# Shaping an antibody around a lysine on a Doc-like protein

A lysine projects from a helix near the start of a Doc-like protein, where both the heavy and light chains of a designed antibody Fv reach it. Around it, charged side chains mingle with small hydrophobic patches.

The target: MITLEYICKINKKMIERYGGAGIGIRNKNLAISIIDGINQEVFGRVMYPTVEEKISHIVVGIIQGHIFIDANKRTGLATLLILCDKYNIDVNYDKENLAIEIALNKINESDLSNMLKKWNKK

The starting antibody: VH: QVQLVQSGAEVKKPGASVKVSCKASGYTFTRSFINWVRQAPGQGLEWMGWILPNLNIANYAQKVQGRVTMTADTSTSTAYMDLRSLRSDDTAVYYCARDEPLPGGLFMEVWGQGTTVTVSS VL: DIVMTQTPLSLSVTPGQPASISCKSSQSLLDIFGNNVLYWYLQKPGQPPQLLIYKASNRLSGVPDRFSGSGSGTDFTLKISRVEAEDVGIYYCMQDLELPDTFGQGTKVEIK

Predicted structure:
Amino acid sequence: MITLEYICKINKKMIERYGGAGIGIRNKNLAISIIDGINQEVFGRVMYPTVEEKISHIVVGIIQGHIFIDANKRTGLATLLILCDKYNIDVNYDKENLAIEIALNKINESDLSNMLKKWNKK
Amino acid sequence: QVQLVQSGAEVKKPGASVKVSCKASGYTFTRSFINWVRQAPGQGLEWMGWILPNLNIANYAQKVQGRVTMTADTSTSTAYMDLRSLRSDDTAVYYCARDEPLPGGLFMEVWGQGTTVTVSS
Amino acid sequence: DIVMTQTPLSLSVTPGQPASISCKSSQSLLDIFGNNVLYWYLQKPGQPPQLLIYKASNRLSGVPDRFSGSGSGTDFTLKISRVEAEDVGIYYCMQDLELPDTFGQGTKVEIK
Repeated sequence: MITLEYICKINKKMIERYGGAGIGIRNKNLAISIIDGINQEVFGRVMYPTVEEKISHIVVGIIQGHIFIDANKRTGLATLLILCDKYNIDVNYDKENLAIEIALNKINESDLSNMLKKWNKK
Repeated sequence: QVQLVQSGAEVKKPGASVKVSCKASGYTFTRSFINWVRQAPGQGLEWMGWILPNLNIANYAQKVQGRVTMTADTSTSTAYMDLRSLRSDDTAVYYCARDEPLPGGLFMEVWGQGTTVTVSS
Repeated sequence: DIVMTQTPLSLSVTPGQPASISCKSSQSLLDIFGNNVLYWYLQKPGQPPQLLIYKASNRLSGVPDRFSGSGSGTDFTLKISRVEAEDVGIYYCMQDLELPDTFGQGTKVEIK
């Protein structure tokens, strides 16, 4: 789907473009846990069975988990749009407001997953 | 398969502008950063900036900041580099280069053929 | 800015002999994942640059095995075990650890 290394490159690019307190990961263990967790099974149950649930877990994890020193919203939004493009999901929402509403927990992980499913052209 | 095809050579006078195009094919245009790199005659490679087409945001090297605009048209899968207030030392071959596709996305893998821009009075 | 210094700037090689190019960075290119964010490009005459080596030592698919990259931190080497006529051109190292992306000055490789 996407590597943590590439998400770190996206974070670097967002800091370069918009400024910020610092480039890179604030919490490496949390960042690894979020990315590796998309394939997690608990008691034989797949926790994130769909592409939309996997994307939502990554993006909400970036933004709400504060895994980067800075630019978590911008990094999460760019990651969302790159992944949606890969999986033919047409984001039909104001992009700046989407990232803000995720950061404010007005859109949680389940909400974003359901929104992505509506936008998926499959 | 994956290709970046750039616009043709340009001859300009000092103070003019040039807009170089870079048309992508064989991949999803919005997915990858597009870099611009130039090379003056007999000189090395100089990174100029990048654009992320899906957000239509760009970042520029300090040396060209204020004179360059990088844009993308997702409907035509084309990136543009517009360099203004041209000087004779802007004479160079201008390249666009795409980062590798996901899941990697880390390095400039595919390069356009280059566009020669000559600035002379 | 990270300064990338290549040596030599020019290299004339008898066909079939080895060649070695050094690239030194002004600071470590090692990232938090333990990867060296260092790339080698070849620009053949009249062509755009083409990637040979990524992350210091990994050959891109389709690159002949006579090319090898090594090194870590600040000191990197590209080796060509047997130089062929098609290897003529200018070799560049590049870093993408920090902004701005920076290239070495280039090493011109010619056949004697």

All structures and outcomes here are computed, and none has been checked by experiment. Antibody residues carry H: or L: for the heavy or light chain, and target residues have no prefix. Numbering is sequential along each chain. Each variant is compared with the parent, the best design so far.

## The heavy chain's second loop

Q: What does H:L55->V + H:L102->R do?

A: Predicted affinity falls sharply. In the parent, H:L55 rests on the hydrophobic L77, A78 and L81, while H:L102 lies against K86. Valine has less reach, and arginine would bring a positive charge toward a lysine. Either could hurt, but the variant has no reliable modelled pose to inspect.

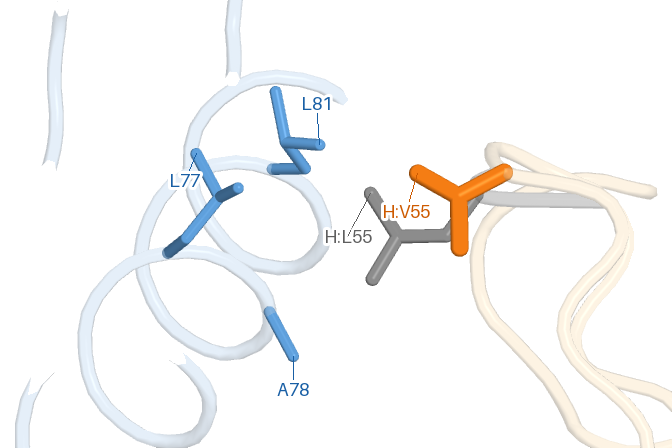
H:L55->V is overlaid on the parent's pose, with the old side chain gray, the new one orange, and target residues L77, A78 and L81 blue. Each close-up shows one of several predicted models, with close polar atoms joined by dashes; the text follows the consensus of the predictions, so the two can differ.

Q: How does H:I57->L + H:N59->G fare?

A: Predicted affinity is about unchanged, and the parent stays. Leucine keeps isoleucine's contacts with M14 and Y18 and adds R17, while glycine gives up most of asparagine's contact with R17. One swap may offset the other.

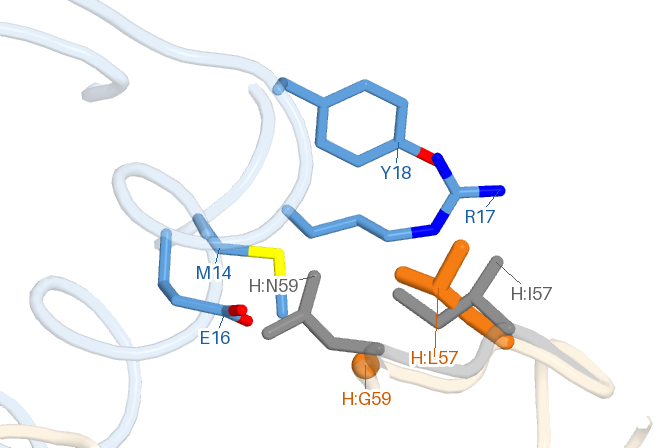
H:I57->L + H:N59->G are shown with M14, E16, R17 and Y18.

## Around K9 and its helix

Q: What about H:L106->F + L:I32->L + L:D96->Y?

A: This variant is far inferior by the score. In the parent, L:D96 forms a salt bridge with K9, L:I32 touches I25, and H:L106 has no consistent partner. Replacing the acid with a bulky neutral ring is a plausible cause, though the new pose is too uncertain to confirm it.

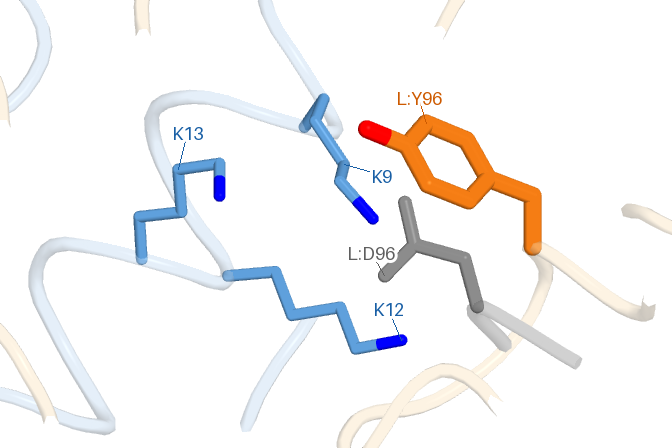
L:D96->Y is shown with K9, K12 and K13.

Q: What follows from H:F33->M + H:D99->N + H:G104->S?

A: Predicted affinity decreases steeply. The swaps remove a ring lying against K13, neutralize an acid paired with K9, and restrict a flexible position near T3. No dependable pose emerges, so their effects cannot be separated.

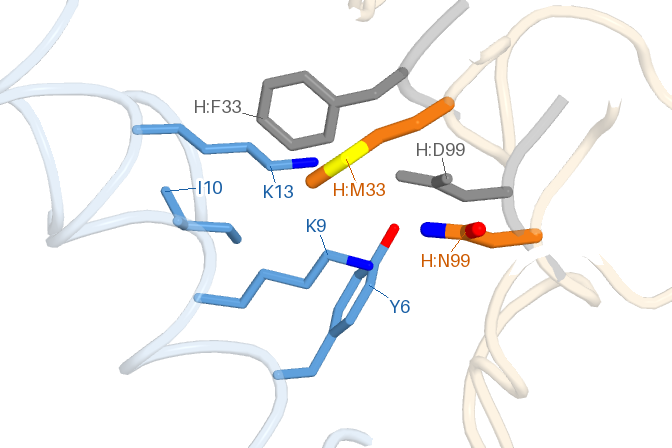
H:F33->M + H:D99->N are shown with Y6, K9, I10 and K13.

Q: And H:D99->N + L:L97->I?

A: The pair is predicted to be very harmful. Asparagine resembles aspartate in shape but lacks its charge, and the salt bridge with K9 dwindles to a faint contact. Either side chain at L:97 only grazes K12. The lost bridge is the likelier cause in this parent, although contacts with L77 and R17 also slip.

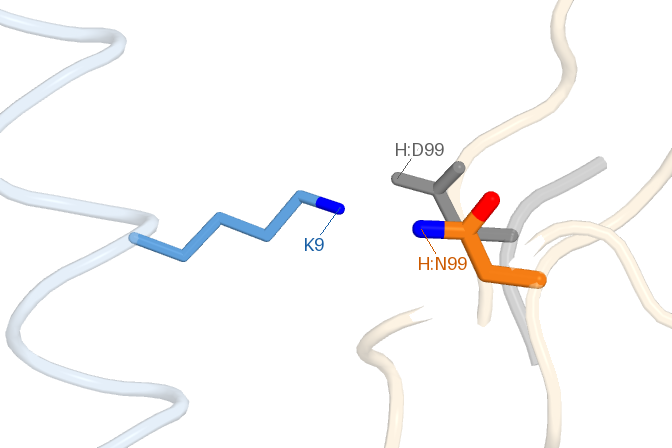
H:D99->N is shown with K9.

Q: How does H:A58->Q + H:D99->Y + L:F33->K compare?

A: It is far inferior by the score. H:A58 bonds to R17 through its backbone, which glutamine could also do. But H:D99 loses its charge, and a lysine replaces the ring nestled among L4, E5 and C8. Burying a charge there could be costly, though the variant cannot be placed with confidence.

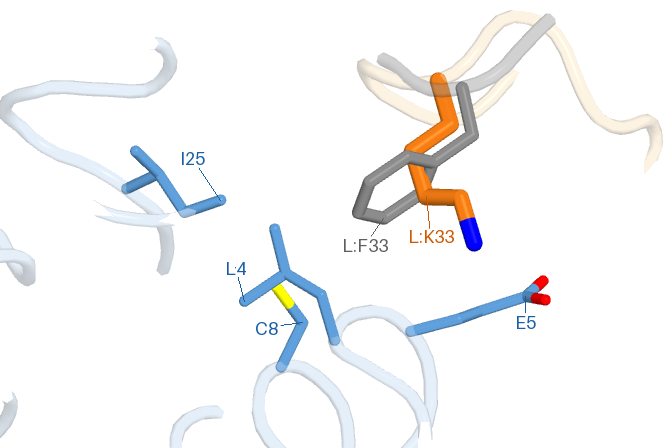
L:F33->K is overlaid on the parent's pose beside L4, E5, C8 and I25.

Q: What happens with H:F33->Y + H:P103->I + L:K55->N?

A: Predicted affinity falls a long way. L:K55 forms a salt bridge with E5 that asparagine cannot supply. The other swaps add a hydroxyl to the ring against K13 and remove a proline near M1 and I2. With the pose unresolved, any could be responsible.

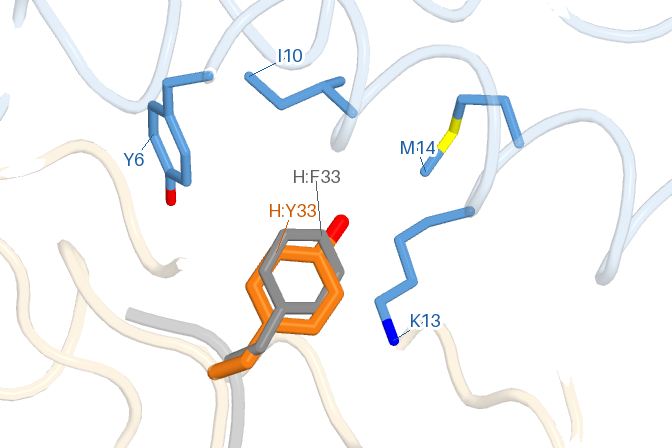
H:F33->Y is overlaid on the parent's pose beside Y6, I10, K13 and M14.

## Near the acids E5 and D85

Q: What does H:N59->S + H:P103->H + H:G105->D bring?

A: The set is predicted to be roughly harmless, and the parent stays. Serine still touches R17, histidine gains a backbone hydrogen bond to T3, and H:R31 picks up a salt bridge with D85. However, the new aspartate sits near the like-charged E5, and K9 loses its bonds to H:G105 and L:D96. Gains and losses seem to cancel.

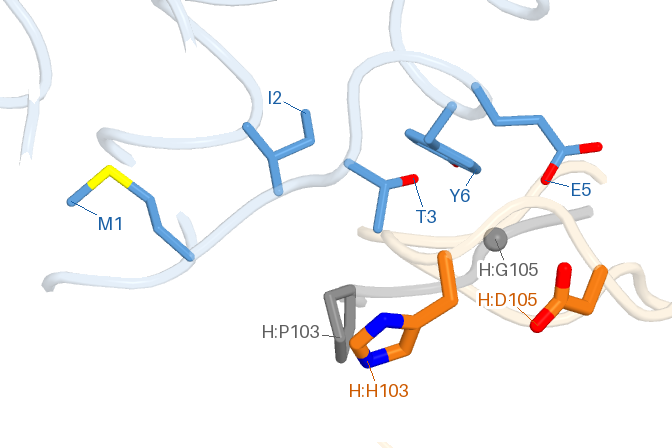
H:P103->H + H:G105->D are shown with M1, I2, T3, E5 and Y6.

Q: Where does H:T28->S + H:R31->T lead?

A: Predicted affinity holds about level, so neither swap is kept. Serine lets go of D85, while the new threonine touches D85 in place of arginine's contacts with I82 and K86. The long arginine appears dispensable.

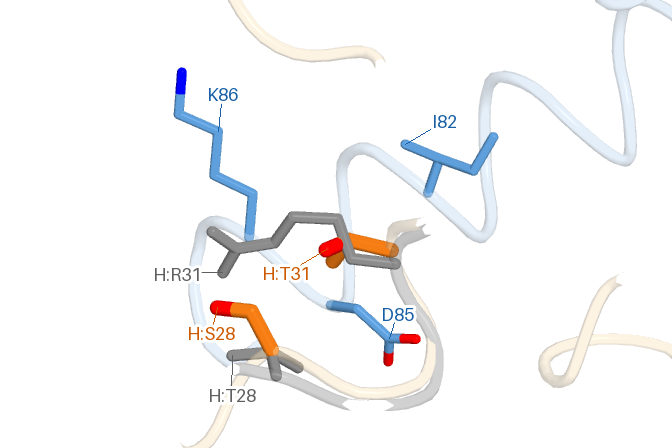
H:T28->S + H:R31->T are shown with I82, D85 and K86.

Q: What about H:R31->T + L:D31->N + L:V37->D?

A: Predicted affinity rises, and this variant becomes the parent. L:D31 holds a negative charge near E5, whereas asparagine hydrogen bonds to it. L:D37, replacing a valine with no steady contact, forms a salt bridge with K9 as H:D99 loses its own, though the new acid also lies near E5. H:T31 rests against D85 and K86. Since that threonine previously came with no gain, the light chain swaps may matter more, but neither is tested alone.

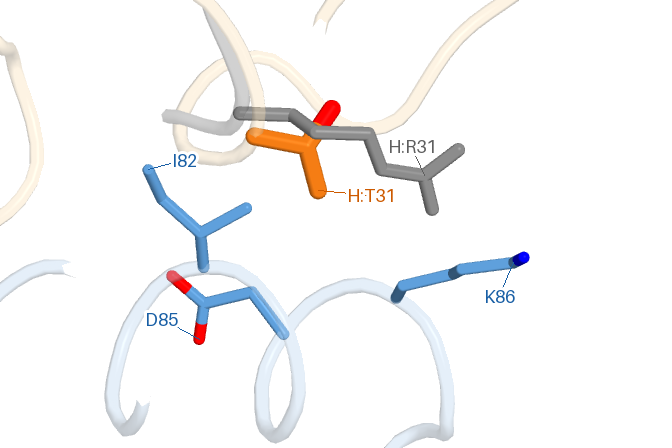
H:R31->T is shown with I82, D85 and K86.

Q: How does H:T31->R + H:P101->F + L:D37->V fare?

A: Predicted affinity decreases greatly. Phenylalanine keeps proline's contacts with Y6 and I82 and also reaches I2 and K86. Yet arginine only brushes I82 and D85, and valine gives up the bridge to K9. Those losses, or a loop altered by losing proline, may outweigh the added packing.

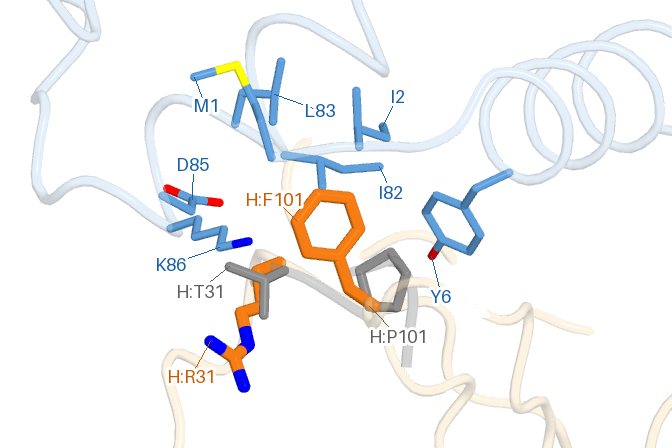
H:T31->R + H:P101->F are shown with target residues including I2, Y6, I82, D85 and K86.

## K13, E16 and the edges of the site

Q: What is the effect of H:F33->K + H:P101->A?

A: The swaps are predicted to be very harmful. In this parent, H:F33 lies against Y6, I10 and K13, and H:P101 against Y6 and I82. Lysine would put a positive charge beside K13, and alanine offers less surface. Both explanations are inferences, as the variant has no trustworthy pose.

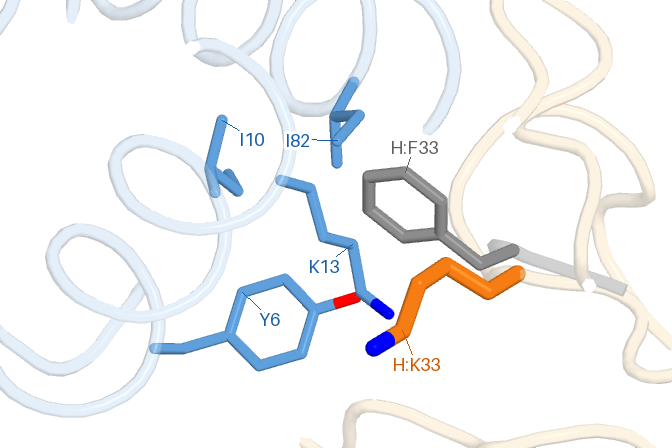
H:F33->K is overlaid on the parent's pose beside Y6, I10, K13 and I82.

Q: What does H:D99->M + L:L99->Y do?

A: Predicted affinity increases, and both swaps carry forward. H:D99 has already lost its bridge to K9 in this parent, which may be why it can now be replaced. Methionine makes no steady contact, and tyrosine lies against E16 as leucine does, so the direct contacts explain little. Elsewhere, H:E100 gains a salt bridge with K13, and H:T31 and H:P103 gain backbone hydrogen bonds to Y6 and T3. These may outweigh the loss of L:D37's bridge to K9.

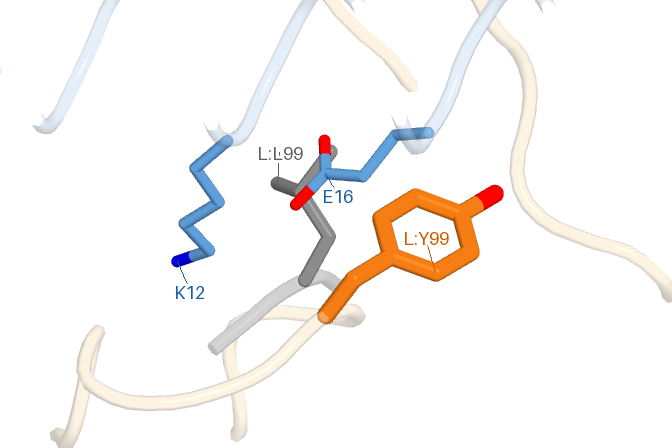
L:L99->Y is shown with K12 and E16.

Q: How does H:N54->K + L:Y99->F compare?

A: It is inferior by the score. Lysine trades a hydrogen bond to D85 for a salt bridge, and phenylalanine still touches E16. But H:L55 leaves L81, and the recently gained bonds to K13 and T3 disappear. An attractive local charge pair apparently fails to repay the wider losses.

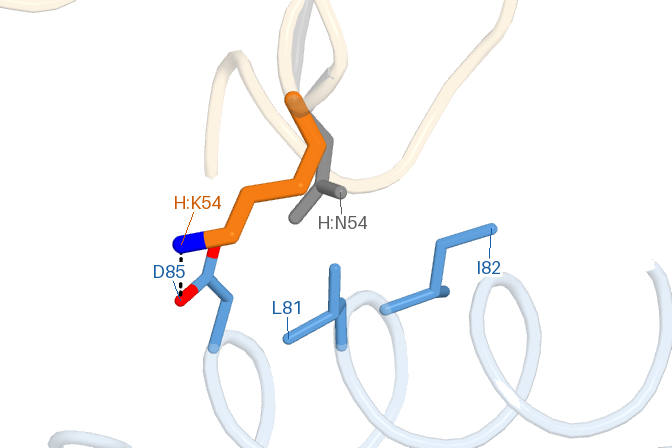
H:N54->K is shown with L81, I82 and D85.

Q: What happens with L:I32->R + L:Y99->L?

A: Predicted affinity falls sharply. L:I32 sits against I25 and makes a backbone hydrogen bond to K28, whereas arginine merely skims that region. Leucine keeps contact with E16, but the bridge from H:E100 to K13 vanishes, as in the other variant that removes this tyrosine. Both swaps may contribute.

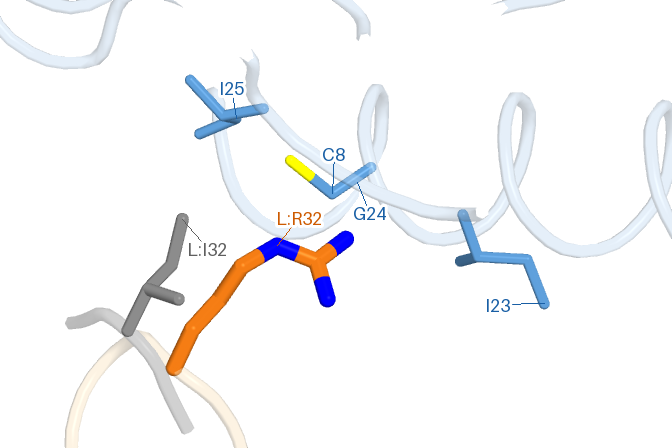
L:I32->R is shown with C8, I23, G24 and I25.

## The whole interface

The best design carries H:R31->T + H:D99->M + L:D31->N + L:V37->D + L:L99->Y. Its predicted affinity is far above that of the starting antibody, with moderate confidence in the modelled interface.

Its sequence: VH: QVQLVQSGAEVKKPGASVKVSCKASGYTFTTSFINWVRQAPGQGLEWMGWILPNLNIANYAQKVQGRVTMTADTSTSTAYMDLRSLRSDDTAVYYCARMEPLPGGLFMEVWGQGTTVTVSS VL: DIVMTQTPLSLSVTPGQPASISCKSSQSLLNIFGNNDLYWYLQKPGQPPQLLIYKASNRLSGVPDRFSGSGSGTDFTLKISRVEAEDVGIYYCMQDLEYPDTFGQGTKVEIK

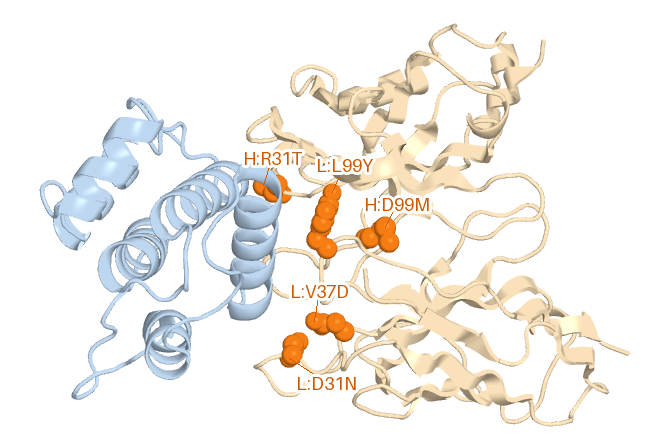
The final complex shows the target in pale blue and the antibody in pale orange, with side chains that differ from the start as orange spheres.

The predictions favor hydrophobic side chains at H:33 against K13, H:55 against A78 and L81, L:32 against I25, and L:33 against L4 and C8. Every variant that changes these phenylalanines, the leucine or the isoleucine does far worse, even with conservative swaps, though always alongside other changes.

Among the charges, they favor aspartate at L:96 for K9, lysine at L:55 and neutral asparagine at L:31 near E5, and glutamate at H:100 for K13. Small polar residues at H:30, H:31 and H:54 suit D85, and tyrosine at L:99 suits E16. The acid at H:99 appears valuable while it pairs with K9 and replaceable once it does not.

The predictions argue against putting lysine or arginine in place of hydrophobic contacts, and against replacing the proline at H:101. They also favor judging each new contact by what the rest of the interface gives up for it.